The site on this nicotinamidase-related amidase poses a mixed chemical problem. A nanobody has to pair with loops that offer backbone groups and charged side chains, while also covering a partly hydrophobic helix beside them. All structures and binding effects here are computed, and only experiment could confirm them.

Target: MDKTALLIIDMQKDFVLQDAPWCIAGAHVTIPIIKKVLNVFREKKLPVFHIIRHYREDGSDVELPRRERFLAGTKIVVPGTEGAEVVDELAPEDGEYVVVKQRYSAFFMTELVLLLTRLGIETVVITGTQDPNCVRATAYDAISYDYKVTLISDATSSTTDEIHRQNLRDMAGIGVELMTSDQLIEDLS

Starting nanobody: QVQLQESGGGLVQAGGSLRLSCAASGSISDAVVVGWYRQAPGKLRELVAAIMSSGTPVYADSVKGRFTISRDNAKNTVYLQMNSLKAEDTAVYYCNAQYQEGDEGISYWGQGTQVTVSS

Backbone model:
Amino acid sequence: MDKTALLIIDMQKDFVLQDAPWCIAGAHVTIPIIKKVLNVFREKKLPVFHIIRHYREDGSDVELPRRERFLAGTKIVVPGTEGAEVVDELAPEDGEYVVVKQRYSAFFMTELVLLLTRLGIETVVITGTQDPNCVRATAYDAISYDYKVTLISDATSSTTDEIHRQNLRDMAGIGVELMTSDQLIEDLS
Amino acid sequence: QVQLQESGGGLVQAGGSLRLSCAASGSISDAVVVGWYRQAPGKLRELVAAIMSSGTPVYADSVKGRFTISRDNAKNTVYLQMNSLKAEDTAVYYCNAQYQEGDEGISYWGQGTQVTVSS
């Protein structure tokens, strides 16, 4: 229990709000479920990590497959814009960590390993969006760094149920533990 | 292009029931999620209940146990059964359907139906 951290991945306005420019369909329905998990972590004073994506306005740090879309349309998740903020319901509080990434994995060229190591974390609990992308890449890296990984199955999202189930099955196959939010909350009580 | 039309709103006494309907001009079985959202005066629009493409429902804590979402894919209609209504349920209720086309999530909104709960 006391060596466990919560990761909340990409729950930013530009990805999650229903009218957002890069909206991920269905992601917003996880907000109340993630909030329930977040409240328990806050109550128990366990570490919380808000993993957010930033892109420079000029597109210089956008990965190649997304660069054309970014440059041709609305510049999403630019530092300092409202769209880059975590949704209001999940807003970071004092003492919680905000880790910025530019790619899929929360571990890729970020300070996450440093912070987790410094805090003596052994287990990461993953929530957020999207199962086949940032969630999956982060889970795979966490396994590679020898963290125990728990993914909250009702607190992550994909664009279809089939994609959701297939990705969860693949992650479980490499040792990711799947739990519902209710199961996790019961285990932490 | 999908058009959504809500119906079934109105005035009801506290403790009463209403059933909202949302008729879609296109297939809701292809939607990632379809649901009901409400906005009270001076407040932000909030999720009430949604149903995923799998059929799995999601409810806001404030309505859990009192409201039931369901859908009829053959009629392209989503329903919200609202029981044990309270004054705080007073709001405009909107239907929303989200689809995913490639990398873009696309939302369609209805125009809303007023629900007023009198004490």
């Amino acid at each position: 229990m006391d060596k466990t951290a919560l990761l909340i991945i990409d729950m930013q306005k530009d990805f999650v709000l229903q009218d957002a420019p890069w909206c991920i369909a269905g992601a917003h329905v996880t907000i109340p479920i993630i909030k329930k998990v977040l409240n328990v972590f806050r109550e128990k004073k366990l570490p919380v990590f808000h993993i957010i994506r930033h892109y420079r306005e000029d597109g210089s740090d956008v990965e190649l497959p997304r660069r054309e879309r970014f440059l041709a349309g609305t510049k999403i998740v630019v530092p300092g814009t409202e769209g880059a903020e975590v949704v209001d319901e999940l807003a970071p509080e004092d003492g919680e960590y905000v880790v910025v990434k530019q790619r899929y994995s929360a571990f890729f060229m970020t300070e996450l390993v440093l912070l987790l190591t410094r805090l003596g974390i052994e287990t990461v609990v993953i929530t957020g969006t999207q199962d086949p992308n940032c969630v999956r890449a982060t889970a795979y890296d966490a396994i590679s760094y020898d963290y125990k990984v728990t993914l909250i199955s009702d607190a992550t999202s994909s664009t279809t149920d089939e994609i959701h189930r297939q990705n969860l099955r693949d992650m479980a196959g490499i040792g990711v533990e799947l739990m519902t939010s209710d199961q996790l909350i019961e285990d932490l009580s | 292009q999908v058009q959504l039309q809500e119906s079934g709103g109105g005035l009801v006494q506290a403790g009463g029931s209403l059933r909202l309907s949302c008729a879609a001009s296109g297939s809701i079985s292809d939607a990632v999620v379809v649901g009901w959202y409400r906005q009270a005066p001076g407040k932000l629009r909030e999720l009430v209940a949604a149903i995923m493409s799998s059929g799995t429902p999601v409810y806001a804590d404030s309505v859990k146990g009192r409201f039931t979402i369901s859908r009829d894919n053959a009629k392209n209609t989503v329903y919200l059964q609202m029981n044990s209504l309270k004054a705080e349920d007073t709001a405009v209720y909107y239907c929303n359907a989200q689809y995913q086309e490639g990398d873009e999530g696309i939302s369609y909104w209805g125009q809303g139906t007023q629900v007023t709960v009198s004490s």

Residues are numbered sequentially along each chain, without an antibody numbering scheme, and every mutation is in the nanobody. At the outset, CDR3 runs along the target's Q18–G26 loop, CDR2 touches target V29 and D161, and V32 of CDR1 rests against target A25 and T159.

The first mutant, T56I/Q98E/E104R, comes out ahead of the start in the prediction and is carried forward. In CDR3, E104 only grazed target C23 and R69, whereas R104 hydrogen-bonds to the backbone of target D19 and A20 and packs against P21. Arginine's reach and hydrogen-bond donors suit exposed carbonyls, making it a plausible source of the gain, though it is not tested alone. E98 keeps the glutamine's contacts with target A25, G26 and H28, and I56 makes no lasting contact.

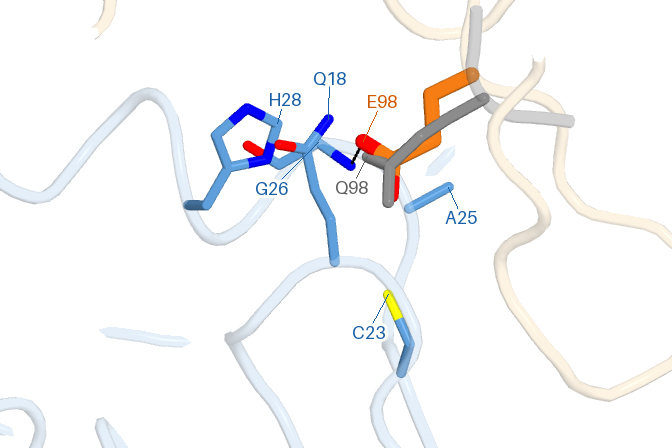
Q98E beside target A25, G26 and H28, with the old side chain gray, the new one orange and target residues blue. These views use one predicted model apiece and draw its polar contacts as dashes; the description keeps to bonds found in a majority of the models.

With A50E/S54A, the modelled interface deteriorates sharply, and no reliable binding pose emerges. In CDR2, A50 lay against target V29 and S54 against D161. Forcing a carboxylate against valine could be costly, but that is an inference from the earlier structure.

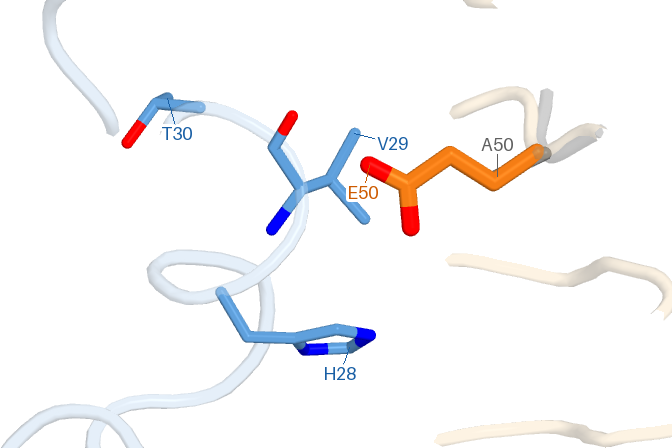
A50E laid onto the earlier design's pose, near target H28, V29 and T30.

S54A/E98M brings a large predicted loss. A54 still touches target D161. M98 packs against target Q18, A25 and H28, but gives up the glutamate's hydrogen bonds to H28 and the G26 backbone. Nonpolar contact seems a poor substitute for those bonds, although S54A may contribute.

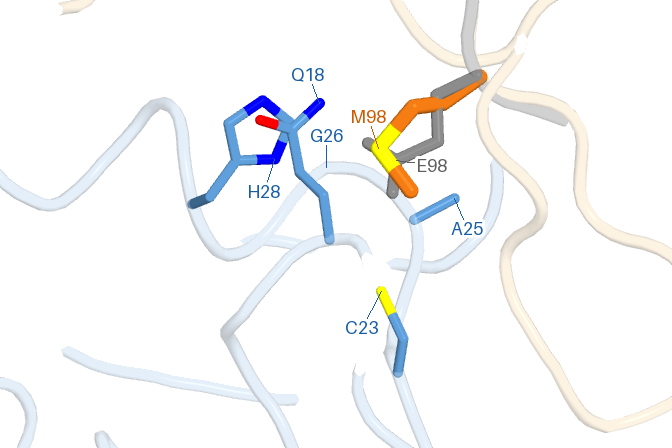
E98M among target Q18, A25, G26 and H28.

Predicted affinity falls steeply for V32H/S54K/D103E. H32 adds hydrogen bonds to the backbone of target A25, S158 and T159, and E103 preserves the aspartate's salt bridge to target R69. However, position 103 loses its backbone bond and packing with R69, and K54 trades packing on D161 for a backbone bond. The added bonds may not pay for the disturbed fit.

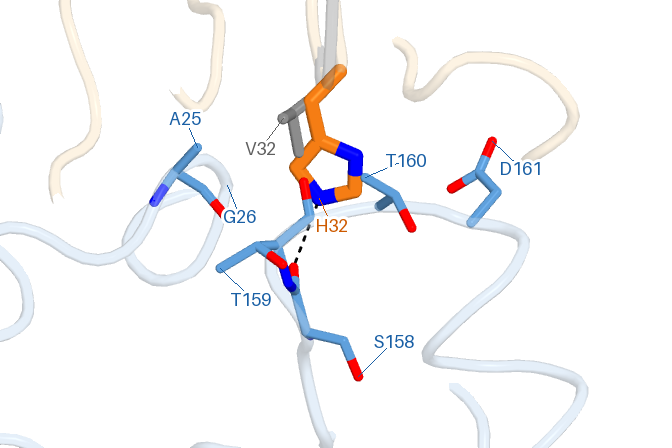
V32H with target A25 and the S158–D161 segment.

S54G/G105R/S107H comes out far behind, with no dependable model of the complex. In CDR3, G105 made a backbone-to-backbone hydrogen bond with target C23, and S107 bonded to Q18. Larger side chains may obstruct that close approach, while G54 has no side chain to offer target D161.

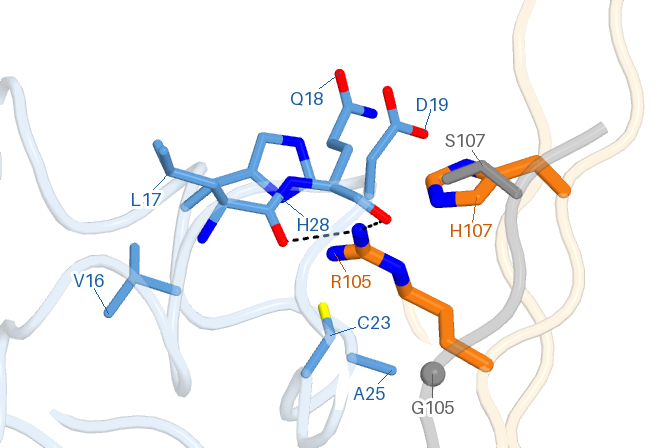
G105R and S107H near target Q18, D19 and C23.

M52Q/Y99W leaves predicted affinity essentially unchanged and is not kept. Q52 packs against target V29 as methionine did, and position 99 only brushes A25 with either ring. Both exchanges appear to be tolerated.

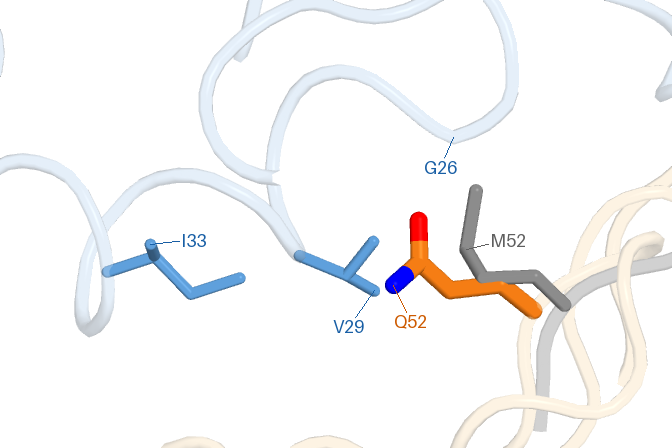
M52Q beside target G26, V29 and I33.

The V33L/Q100L/D103Q mutant is predicted to bind more weakly. In CDR1, L33 loses the valine's packing against target V29. L100 still touches target T159, but loses both the packing and the glutamine's backbone hydrogen bond at A25. Q103 hydrogen-bonds to target R69 but has no charge for a salt bridge. Any of these could account for the decline.

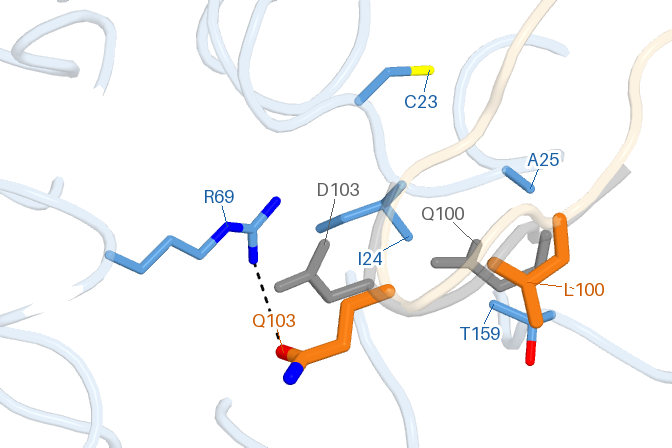
Q100L and D103Q with target C23, A25, R69 and T159.

For V32F/N96S/D103Q, predicted affinity falls as well. F32 extends the valine's packing to target G26 and T160, and S96 keeps the asparagine's hydrogen bond to Q18. Q103 now scarcely reaches target R69, so the weakening of that contact is a suspect shared with the previous mutant.

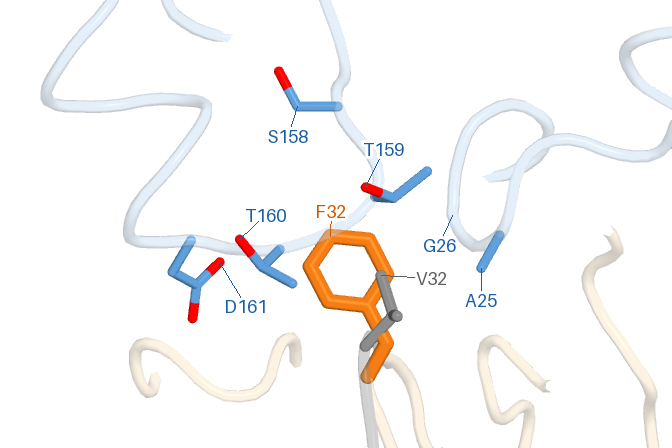
V32F between target A25, G26 and the S158–D161 segment.

With M52Q/P57I, the modelled interface improves, and this becomes the best design so far. Q52 again packs against target V29, and neither proline nor isoleucine at 57 makes a lasting contact. The new contacts come from the neighbours, with I56 reaching target D154 and V58 reaching P32. Since M52Q brought no gain alongside Y99W, replacing the proline may be what lets this end of CDR2 settle onto the target.

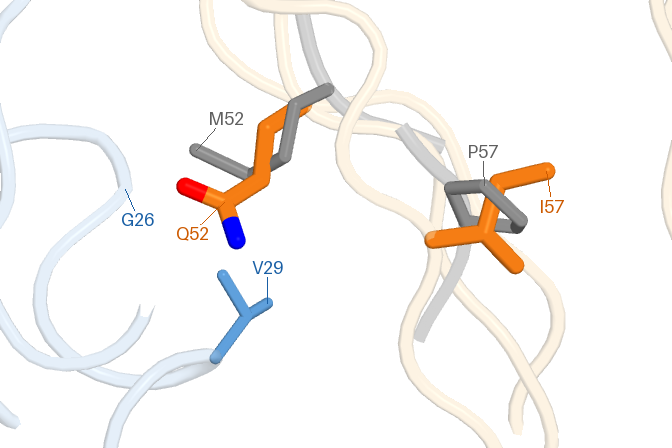
M52Q and P57I, with target G26 and V29.

S53Q/S54T yields a predicted gain and is also carried forward. Q53 retains the serine's hydrogen bond to the backbone of target D161 and adds packing on T160. T54 touches target H164 as well as D161. Both stay polar while offering more surface than serine, which probably suits this polar start of a helix.

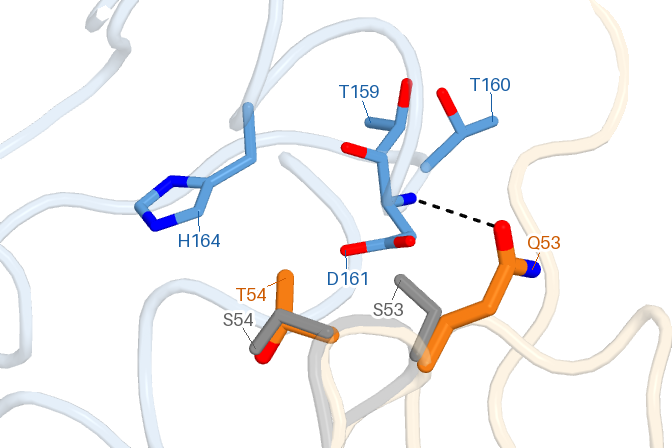
S53Q and S54T against target T159, T160, D161 and H164.

V32L/D103G is predicted to bind far more weakly than the best design so far. L32 touches target A25 and T159 just as valine did. G103 keeps the backbone bond to target R69 but loses the aspartate's packing, and E98 loses its bond to the G26 backbone. Extra bulk at 32 or a more flexible CDR3 could be responsible, though the contacts alone hardly explain so large a drop.

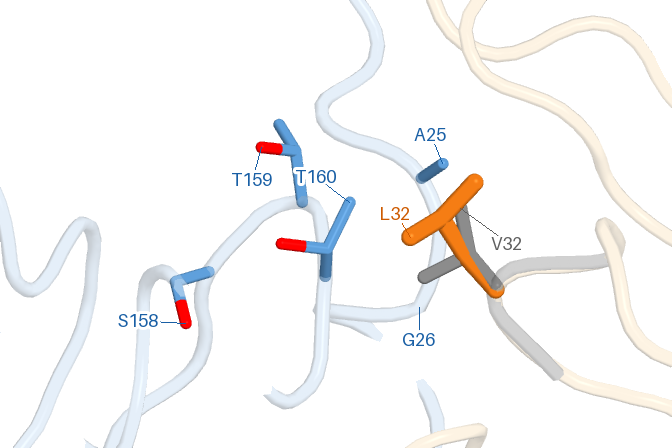
V32L near target A25, G26 and T159.

D103S/R104K/G105D causes a large predicted loss and gives no trustworthy pose. It alters consecutive CDR3 residues that held target R69, the D19–P21 backbone and C23. Lysine keeps the positive charge but lacks arginine's spread of donors, and aspartate adds a side chain where glycine approached the target closely. Their separate costs cannot be resolved.

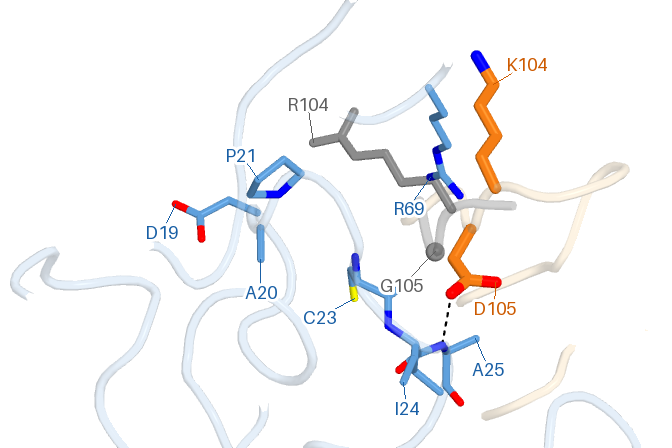
G105D and R104K with target D19–P21, C23 and R69.

The modelled interface deteriorates badly with T54I/E98P. P98 still touches target A25 but has no hydrogen bonds to G26 or H28, echoing the methionine, and it may also strain CDR3. I54 keeps target D161 but loses H164, while neighbouring Q53 loses its packing on T160 and its bond to the D161 backbone.

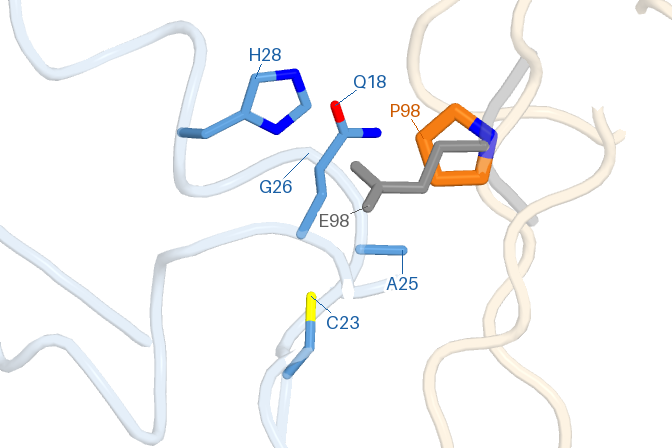
E98P beside target A25, G26 and H28.

T54K/G105E falls far behind in the prediction, and the complex cannot be modelled with confidence. The mutations replace the residues that met target D161 and H164 on one side and C23 on the other. Lysine at 54 allowed a pose earlier, whereas every mutant replacing G105 has lacked one, so suspicion falls mainly on the loss of the glycine.

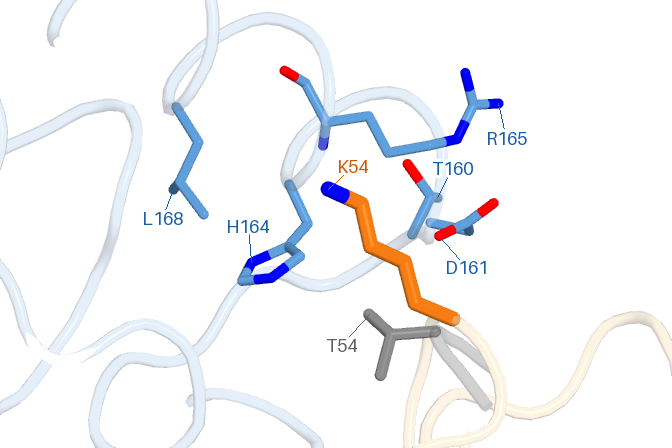
T54K laid onto the earlier design's pose, near target D161, H164 and R165.

Predicted affinity drops for T54S/R104E, which restores the starting residue at both positions. S54 no longer reaches target H164. E104 loses the arginine's hydrogen bonds to the D19–P21 backbone and again only skims C23 and R69. This supports the value of T54 and R104 together, without dividing the credit.

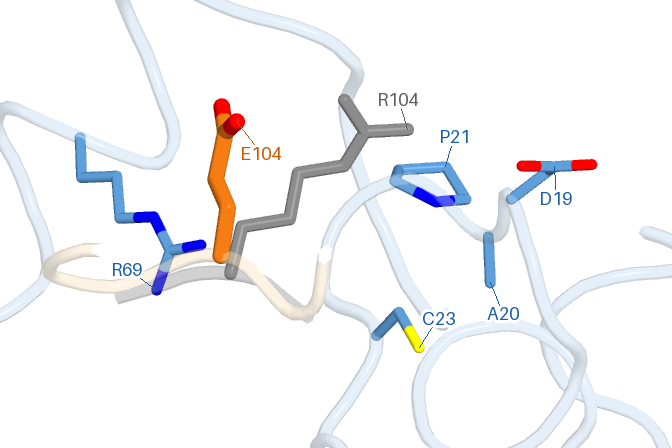
R104E with target D19, A20, P21, C23 and R69.

The best design overall carries M52Q/S53Q/S54T/T56I/P57I/Q98E/E104R. It comes out far ahead of the start in the prediction, with a confidently modelled interface.

Final nanobody: QVQLQESGGGLVQAGGSLRLSCAASGSISDAVVVGWYRQAPGKLRELVAAIQQTGIIVYADSVKGRFTISRDNAKNTVYLQMNSLKAEDTAVYYCNAEYQEGDRGISYWGQGTQVTVSS

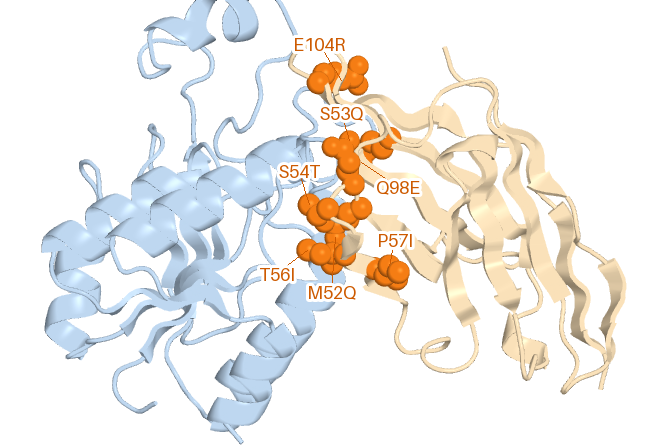
The final complex, with the target pale blue, the nanobody pale orange and side chains that differ from the start as orange spheres.

Against this target, the predictions favor a CDR3 that hydrogen-bonds along the Q18–G26 loop. That means glutamate or glutamine at 98 for target G26 and H28, glutamine at 100 for A25, arginine at 104 for the D19–P21 backbone, and glycine at 105 for C23, with aspartate at 103 against R69. Compact nonpolar residues at nanobody positions 32, 33, 50 and 58 cover target A25, T159 and the V29–I33 helix face. In CDR2, the favored arrangement has Q53 and T54 against target T160, D161 and H164, and isoleucines at 56 and 57.

The changes to avoid are more bulk at 32, a charge at 50, nonpolar residues at 98 or 100, replacement of D103, and a charged side chain at 105. Each was tried only alongside other mutations, so these cautions remain inferences from the predictions.